Nanobody variants against a Saprospirales cytochrome c domain-containing protein

Our target is a cytochrome c domain-containing protein from Saprospirales: MKWKTPILLISLLSLLIWISCRDDPYKQGRILYQNFCASCHMDDGSGLQGVMPPLANADYVAENQDRLACIIRYGMEGPVVVNDTTYNQQMAGIPQLTDFEVTNIINYINHSWGNDYGYMPYADVKAALEECKP

The starting nanobody, numbered sequentially along its chain: EVQLVESGGGLVQPGGSLTLSCAASGSNVIFDIMAWYRQAPGKKRELVAGISSDLKPGYMDSVKGRFTISRDNAKNSVYLQMNSLRAEDTAVYYCAALLLSPEPIIYWGQGTLVTVSS

Predicted starting complex, target first:
Amino acid sequence: MKWKTPILLISLLSLLIWISCRDDPYKQGRILYQNFCASCHMDDGSGLQGVMPPLANADYVAENQDRLACIIRYGMEGPVVVNDTTYNQQMAGIPQLTDFEVTNIINYINHSWGNDYGYMPYADVKAALEECKP
Amino acid sequence: EVQLVESGGGLVQPGGSLTLSCAASGSNVIFDIMAWYRQAPGKKRELVAGISSDLKPGYMDSVKGRFTISRDNAKNSVYLQMNSLRAEDTAVYYCAALLLSPEPIIYWGQGTLVTVSS
Repeated sequence: MKWKTPILLISLLSLLIWISCRDDPYKQGRILYQNFCASCHMDDGSGLQGVMPPLANADYVAENQDRLACIIRYGMEGPVVVNDTTYNQQMAGIPQLTDFEVTNIINYINHSWGNDYGYMPYADVKAALEECKP
Repeated sequence: EVQLVESGGGLVQPGGSLTLSCAASGSNVIFDIMAWYRQAPGKKRELVAGISSDLKPGYMDSVKGRFTISRDNAKNSVYLQMNSLRAEDTAVYYCAALLLSPEPIIYWGQGTLVTVSS
């Protein structure tokens, strides 16, 4: 009891440290999303129906993975249909984001709010951004 | 130089109504979106309603059917009619005016307090 009690406490502390040190592979993307995207698309990716398209459970995002990098960097103009709703707002690009930052944002979006759109490699983002025309 | 001035906040009982107003000054541009955000104590600022320059409105789910956004492009003004107010609508309400091209710019008002309490 006396010696086993200190061992149990040390084991619980080690487990708590492990839980606290667990990696969030999308942490950088979440911070970038909160800073650059969430004011319009919301923290939960829901947007505002008819005004700001959703990113959560969004058919356009799932079907247009190859366009996301260029949209983030240079923006897009409407019309676009997302989940059977038409959006005709301009989305401004964020040209100051690096290729790596764009990649992190895409992977955060792809794996948040129930999304499972797959991993977007940095090389694919870099190649896509070299093909974008302003 | 763009300034947004909100008015119309106050204390109201549950089920009551308020109309928020916001006027933009210091620019002749028609903003791409005018919107109302709110921030309750201890919570993040959230988008409540937005309206495009061609007058297409949008609302967060919790306010649909209770709130109505409108804008007057000639006056550079946006309005939020809030009906059937609930305690959870208590927040500081911020007017915002958005230019989305060529670069995104959001102008913020100073906020107006809405308190819904019995």

Every structure and outcome here is a computed prediction, with nothing measured in a lab.

1. We begin with p.Gly50Tyr + p.Ser52Ile in the binder's CDR2. Binder Gly50 grazes target Leu48 and Val51, and Ser52 grazes target Gln89. When the pair is modeled, the complex is destabilized. No reliable pose emerges, so crowding by the larger side chains is only a guess.

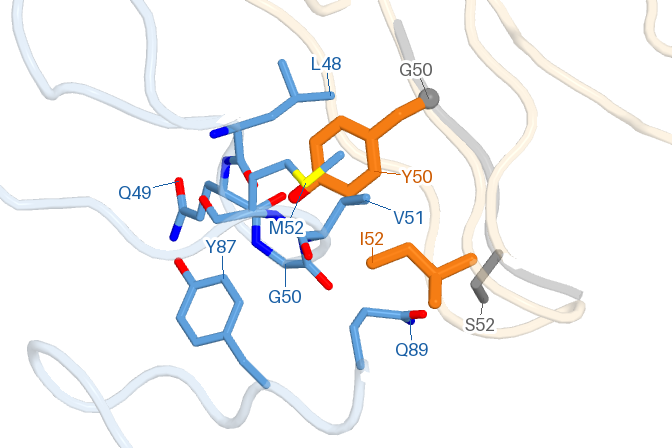
p.Gly50Tyr + p.Ser52Ile laid onto the baseline pose near target Leu48, Val51 and Gln89, with old side chains gray, new ones orange and target residues blue. Here and below, any dashes link polar atoms that lie close in one sampled model; the discussion ignores those that don't recur across predictions.

2. Next is p.Gly58Val + p.Ile106Ser. Gly58 in CDR2 brushes target Leu48, Gln49 and Val51, while Ile106 in CDR3 brushes target Ser39. Against the baseline, still our starting design, predicted binding is worse. The new contacts are uncertain, and we cannot blame either edit alone.

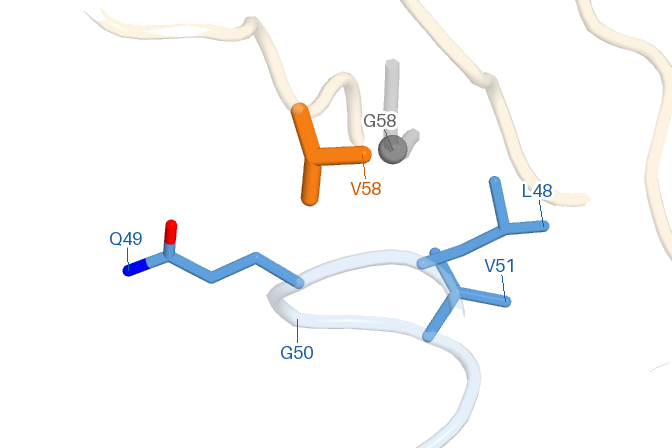
p.Gly58Val beside target Leu48, Gln49 and Val51.

3. In p.Asp32Glu + p.Leu98Thr, CDR1's Asp32 starts in light contact with target Gln89, and CDR3's Leu98 with target Cys40 and Met52. Assuming the binder acquires both edits, we expect a less stable complex. There is no dependable pose to say whether the longer acid or the loss of hydrophobic surface matters.

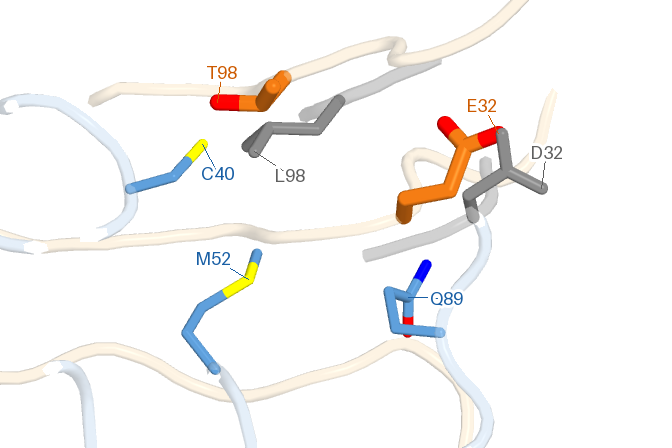
p.Asp32Glu + p.Leu98Thr with target Cys40, Met52 and Gln89.

4. Now p.Gly58Lys alone replaces the CDR2 glycine beside target Leu48, Gln49 and Val51. The prediction classes it as affinity-reducing. The binder cannot be placed with confidence, plausibly because a long, charged side chain has no room against this partly hydrophobic target loop.

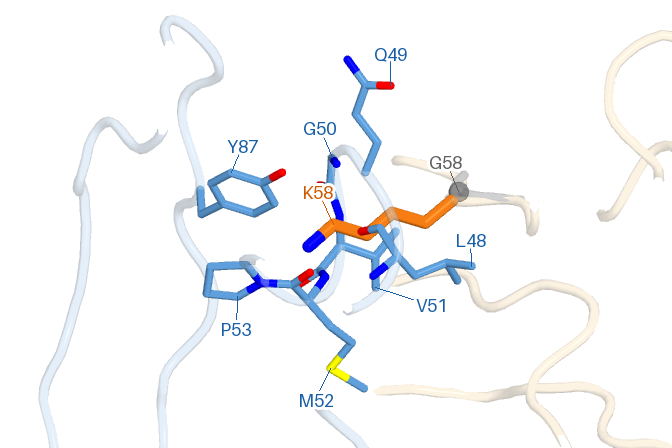
p.Gly58Lys laid onto the baseline pose near target Leu48 through Pro53.

5. Staying in CDR2, take p.Ser52Thr + p.Tyr59Met. Ser52 just reaches target Gln89, and Tyr59 target Leu48. The pair is predicted to improve binding and becomes the baseline. Thr52 rests against target Val51, Met59 still only grazes target Leu48, and framework Leu47 gains packing against target Met52. Threonine's extra methyl may suit the valine, though the edits are not separated here.

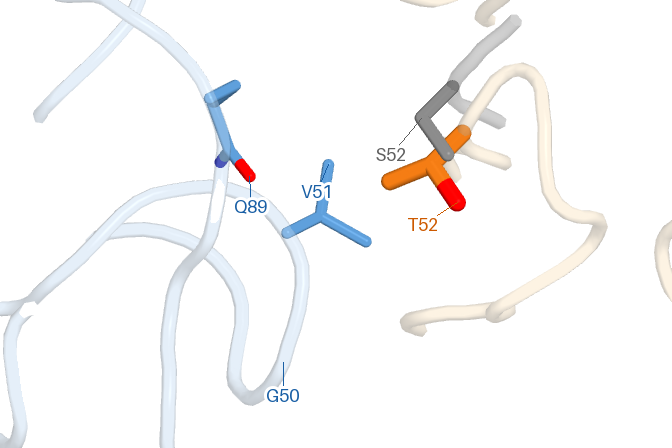
p.Ser52Thr with target Gly50, Val51 and Gln89.

6. Consider p.Thr52Gln + p.Leu100Ile. Thr52 sits against target Val51, and Leu100 in CDR3 shares a backbone-to-backbone hydrogen bond with target Ala92. When these edits are modeled, the complex is greatly destabilized. No trustworthy pose remains. Glutamine may be too long and polar, or isoleucine's branching may disturb the backbone pairing.

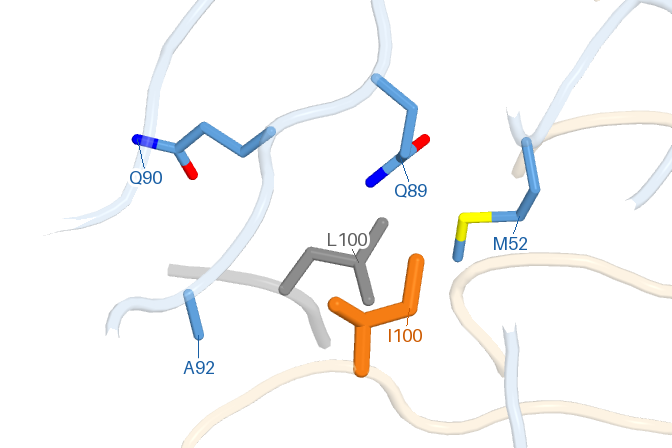
p.Leu100Ile with target Met52, Gln89, Gln90 and Ala92.

7. With p.Lys56Thr + p.Met59Tyr, both edits fall in CDR2. Lys56 lies against target Gly50 and hydrogen-bonds to the backbone of target Thr86, while Met59 skims target Leu48. Predicted binding is judged about equivalent, so the baseline stays. Thr56 keeps the packing without the hydrogen bond, and Tyr59 keeps the light contact. That bond looks dispensable.

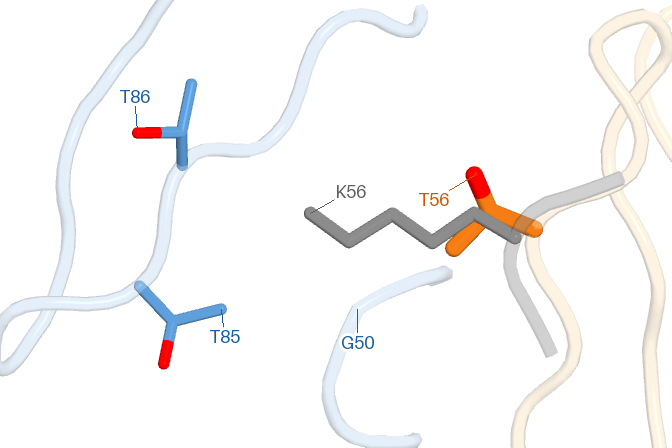
p.Lys56Thr with target Gly50, Thr85 and Thr86.

8. The single edit p.Pro102Gly replaces a CDR3 proline in marginal contact with target Ala92. Assuming the binder acquires it, we expect a more stable complex, and it joins the baseline. Gly102 lightly touches target Ala92 and Gly93. Those contacts explain little, but a more flexible backbone may let CDR3 settle along the target loop.

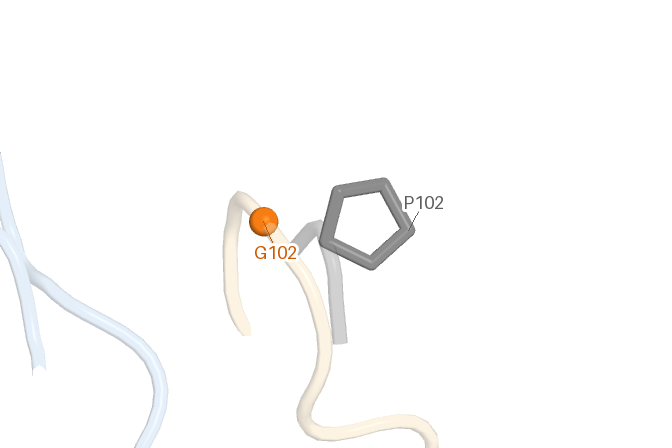
A close view of p.Pro102Gly, with no target residue near enough to be drawn.

9. Now take p.Asp32Gln + p.Gly58Phe. Binder Asp32 brushes target Gln89, and Gly58 brushes target Leu48, Gln49 and Val51. The computed classification is strongly affinity-reducing, and the pose is unresolved. Valine, lysine and phenylalanine at binder position 58 all appear in losing variants, which suggests a tight space, although Gln32 could contribute here.

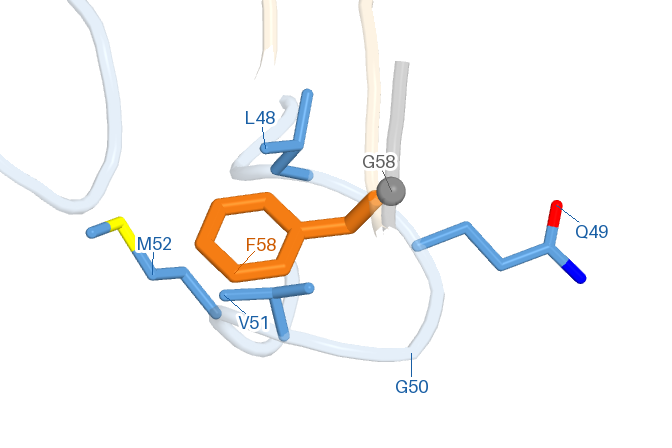
p.Gly58Phe laid onto the baseline pose near target Leu48 through Met52.

10. In p.Thr52Gln + p.Ile106Met, the outgoing Thr52 now nestles against both target Val51 and Gln89, while Ile106 skims target Ser39. The pair is predicted to impair binding severely. We have no reliable contacts to inspect, but glutamine at binder position 52 is shared with variant 6, hinting that this site needs something compact.

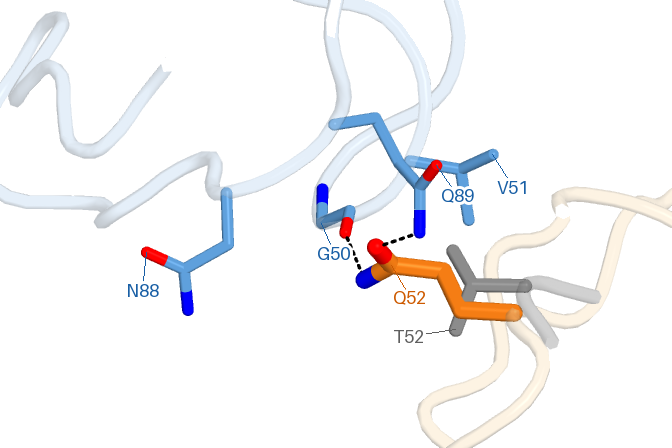
p.Thr52Gln with target Val51, Asn88 and Gln89.

11. Next comes p.Lys56Thr + p.Leu100Trp. Lys56 contacts target Gly50 and Thr86, and Leu100 pairs its backbone with target Ala92. When the variant is modeled, the complex is destabilized. Thr56 still meets target Gly50, while Trp100 leans on target Gln90 and loses the backbone bond. Since Thr56 seems tolerated in variant 7, the bulky indole may be pulling CDR3 out of register.

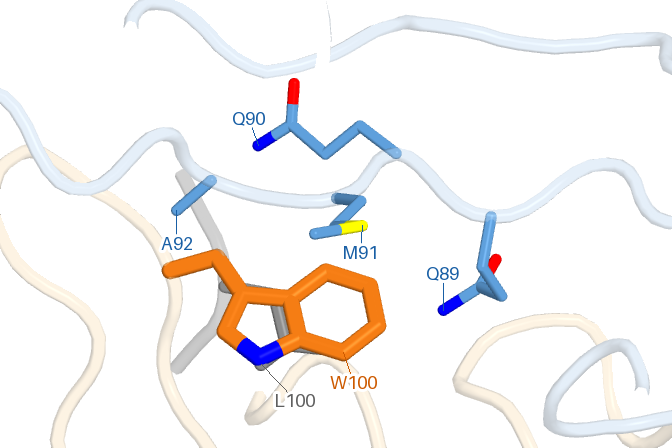
p.Leu100Trp with target Gln89 through Ala92.

12. The edits p.Gly50Met + p.Leu98Trp alter two glancing contacts: binder Gly50 with target Leu48 and Val51, and binder Leu98 with target Cys40 and Met52. Against the baseline, predicted binding is judged far worse. No convincing pose is found. Both edits add bulk, so either could overfill this patch despite its hydrophobic character.

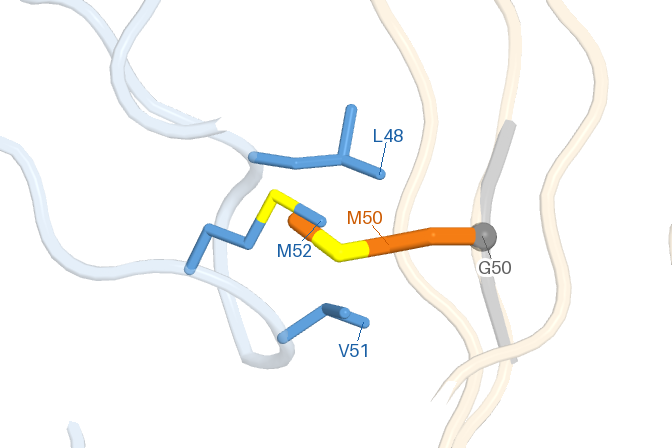
p.Gly50Met laid onto the baseline pose near target Leu48, Val51 and Met52.

13. Turn to p.Thr52Ile + p.Leu100Ile. Thr52 packs against target Val51 and Gln89, and Leu100 has its backbone bond to target Ala92. Should the binder acquire both isoleucines, we expect a much less stable complex. The pose is again uncertain. Each edit appears in an earlier losing pair, so a poor steric fit at either site is possible.

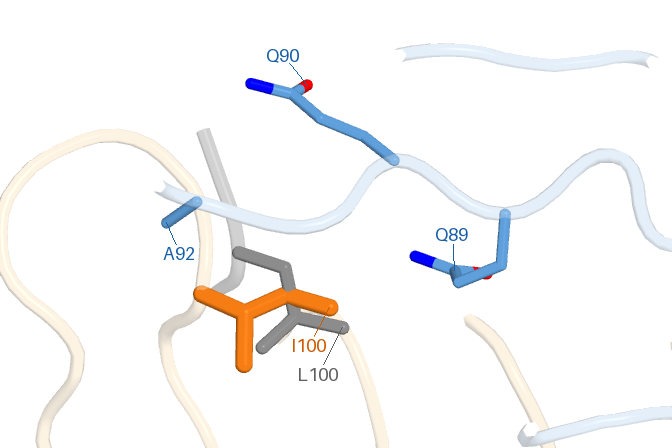
p.Leu100Ile with target Gln89, Gln90 and Ala92.

14. With p.Lys56Ile + p.Met59Tyr, we revisit the lysine that contacts target Gly50 and Thr86, and the methionine that grazes target Leu48. The prediction is roughly affinity-neutral, and the baseline stands. Ile56 covers target Gly50, and Tyr59 grazes target Leu48. Apparently several side chains can supply the packing at position 56, with no need for a charge.

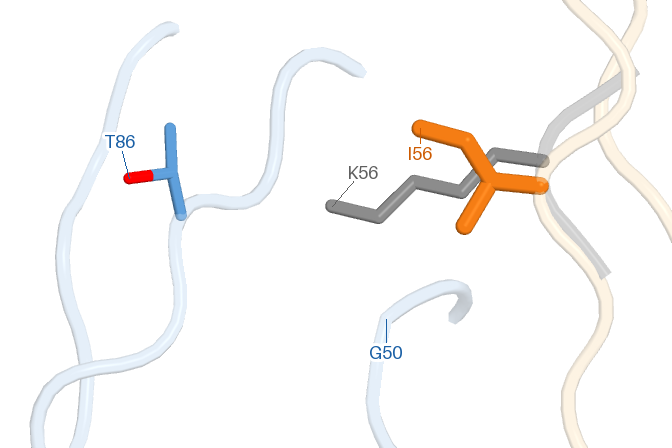
p.Lys56Ile with target Gly50 and Thr86.

15. Now consider p.Lys56Thr + p.Pro104Leu. Lys56 contacts target Gly50 and Thr86, while Pro104 in CDR3 rests on target Ala92. The pair is predicted to improve binding greatly, and both edits enter the baseline. Thr56 and Leu104 keep the packing against target Gly50 and Ala92, respectively. Nearby, binder Leu100 gains packing against target Gln90, and Gly102 forms a backbone-to-backbone hydrogen bond with target Gly93. Removing the proline may free CDR3 to lie closer, though no variant tests that edit alone.

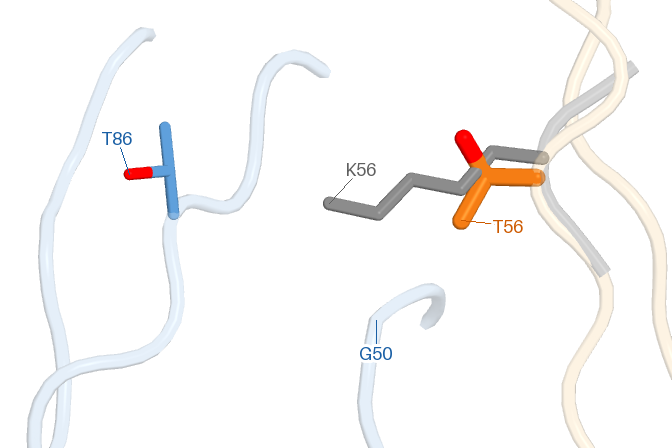
p.Lys56Thr with target Gly50 and Thr86.

16. The edit p.Ile33Tyr replaces a CDR1 isoleucine seated against target Val51 and Met52. When it is modeled, the complex is greatly destabilized. Tyr33 meets the same residues, binder Leu100 gains contact with target Gln89, and Leu104 gains a backbone bond to target Gly93. However, binder Leu47 loses its packing against target Met52, as does Thr56 against target Gly50. The larger ring may wedge that side of the interface apart.

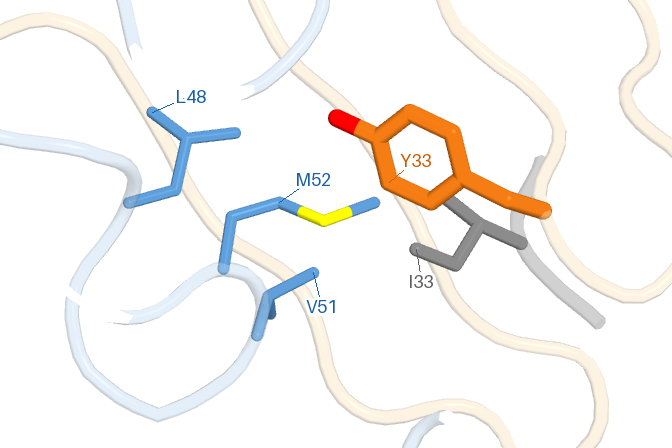
p.Ile33Tyr with target Leu48, Val51 and Met52.

The best design overall is variant 15, which carries p.Ser52Thr + p.Lys56Thr + p.Tyr59Met + p.Pro102Gly + p.Pro104Leu. Its interface is modeled with confidence, and its predicted binding is far better than the starting design's.

Its sequence: EVQLVESGGGLVQPGGSLTLSCAASGSNVIFDIMAWYRQAPGKKRELVAGITSDLTPGMMDSVKGRFTISRDNAKNSVYLQMNSLRAEDTAVYYCAALLLSGELIIYWGQGTLVTVSS

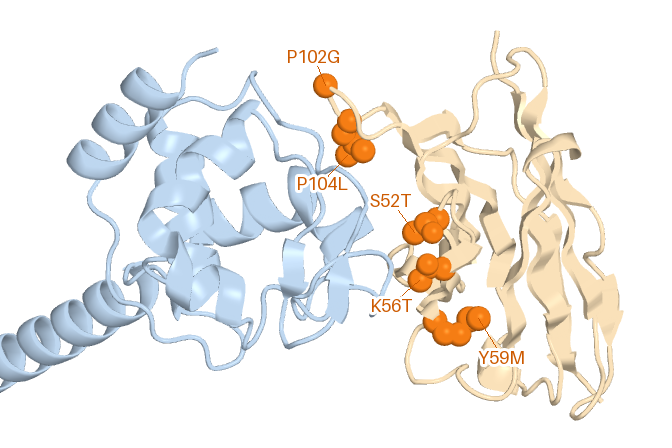
The whole final complex, with the target pale blue, the binder pale orange and side chains that differ from the start as orange spheres.

So what does this target want? Around its loop from Leu48 to Met52, the predictions favor close packing by modest side chains. Binder Ile33 covers target Val51 and Met52, and framework Leu47 covers target Met42, Leu48 and Met52. A compact threonine at binder position 52 meets target Val51 and Gln89, while framework Tyr37 hydrogen-bonds to the backbone of target Ser39, in a helix. Binder position 56 appears to accept lysine, threonine or isoleucine, and position 59 methionine or tyrosine.

Along the target loop from Gln90 to Pro95, the predictions favor a CDR3 that pairs backbone with backbone, Leu100 to target Ala92 and Gly102 to target Gly93. Binder Leu100, Glu103 and Leu104 add packing against target Gln90, Pro95 and Ala92, respectively, and the best design has no proline at 102 or 104.

They also favor keeping the binder's glycines at 50 and 58, and avoiding tyrosine at 33, glutamine or isoleucine at 52, and replacements for Leu98 or Leu100. Of these warnings, only lysine at 58 and tyrosine at 33 rest on single edits; the others are inferred from pairs.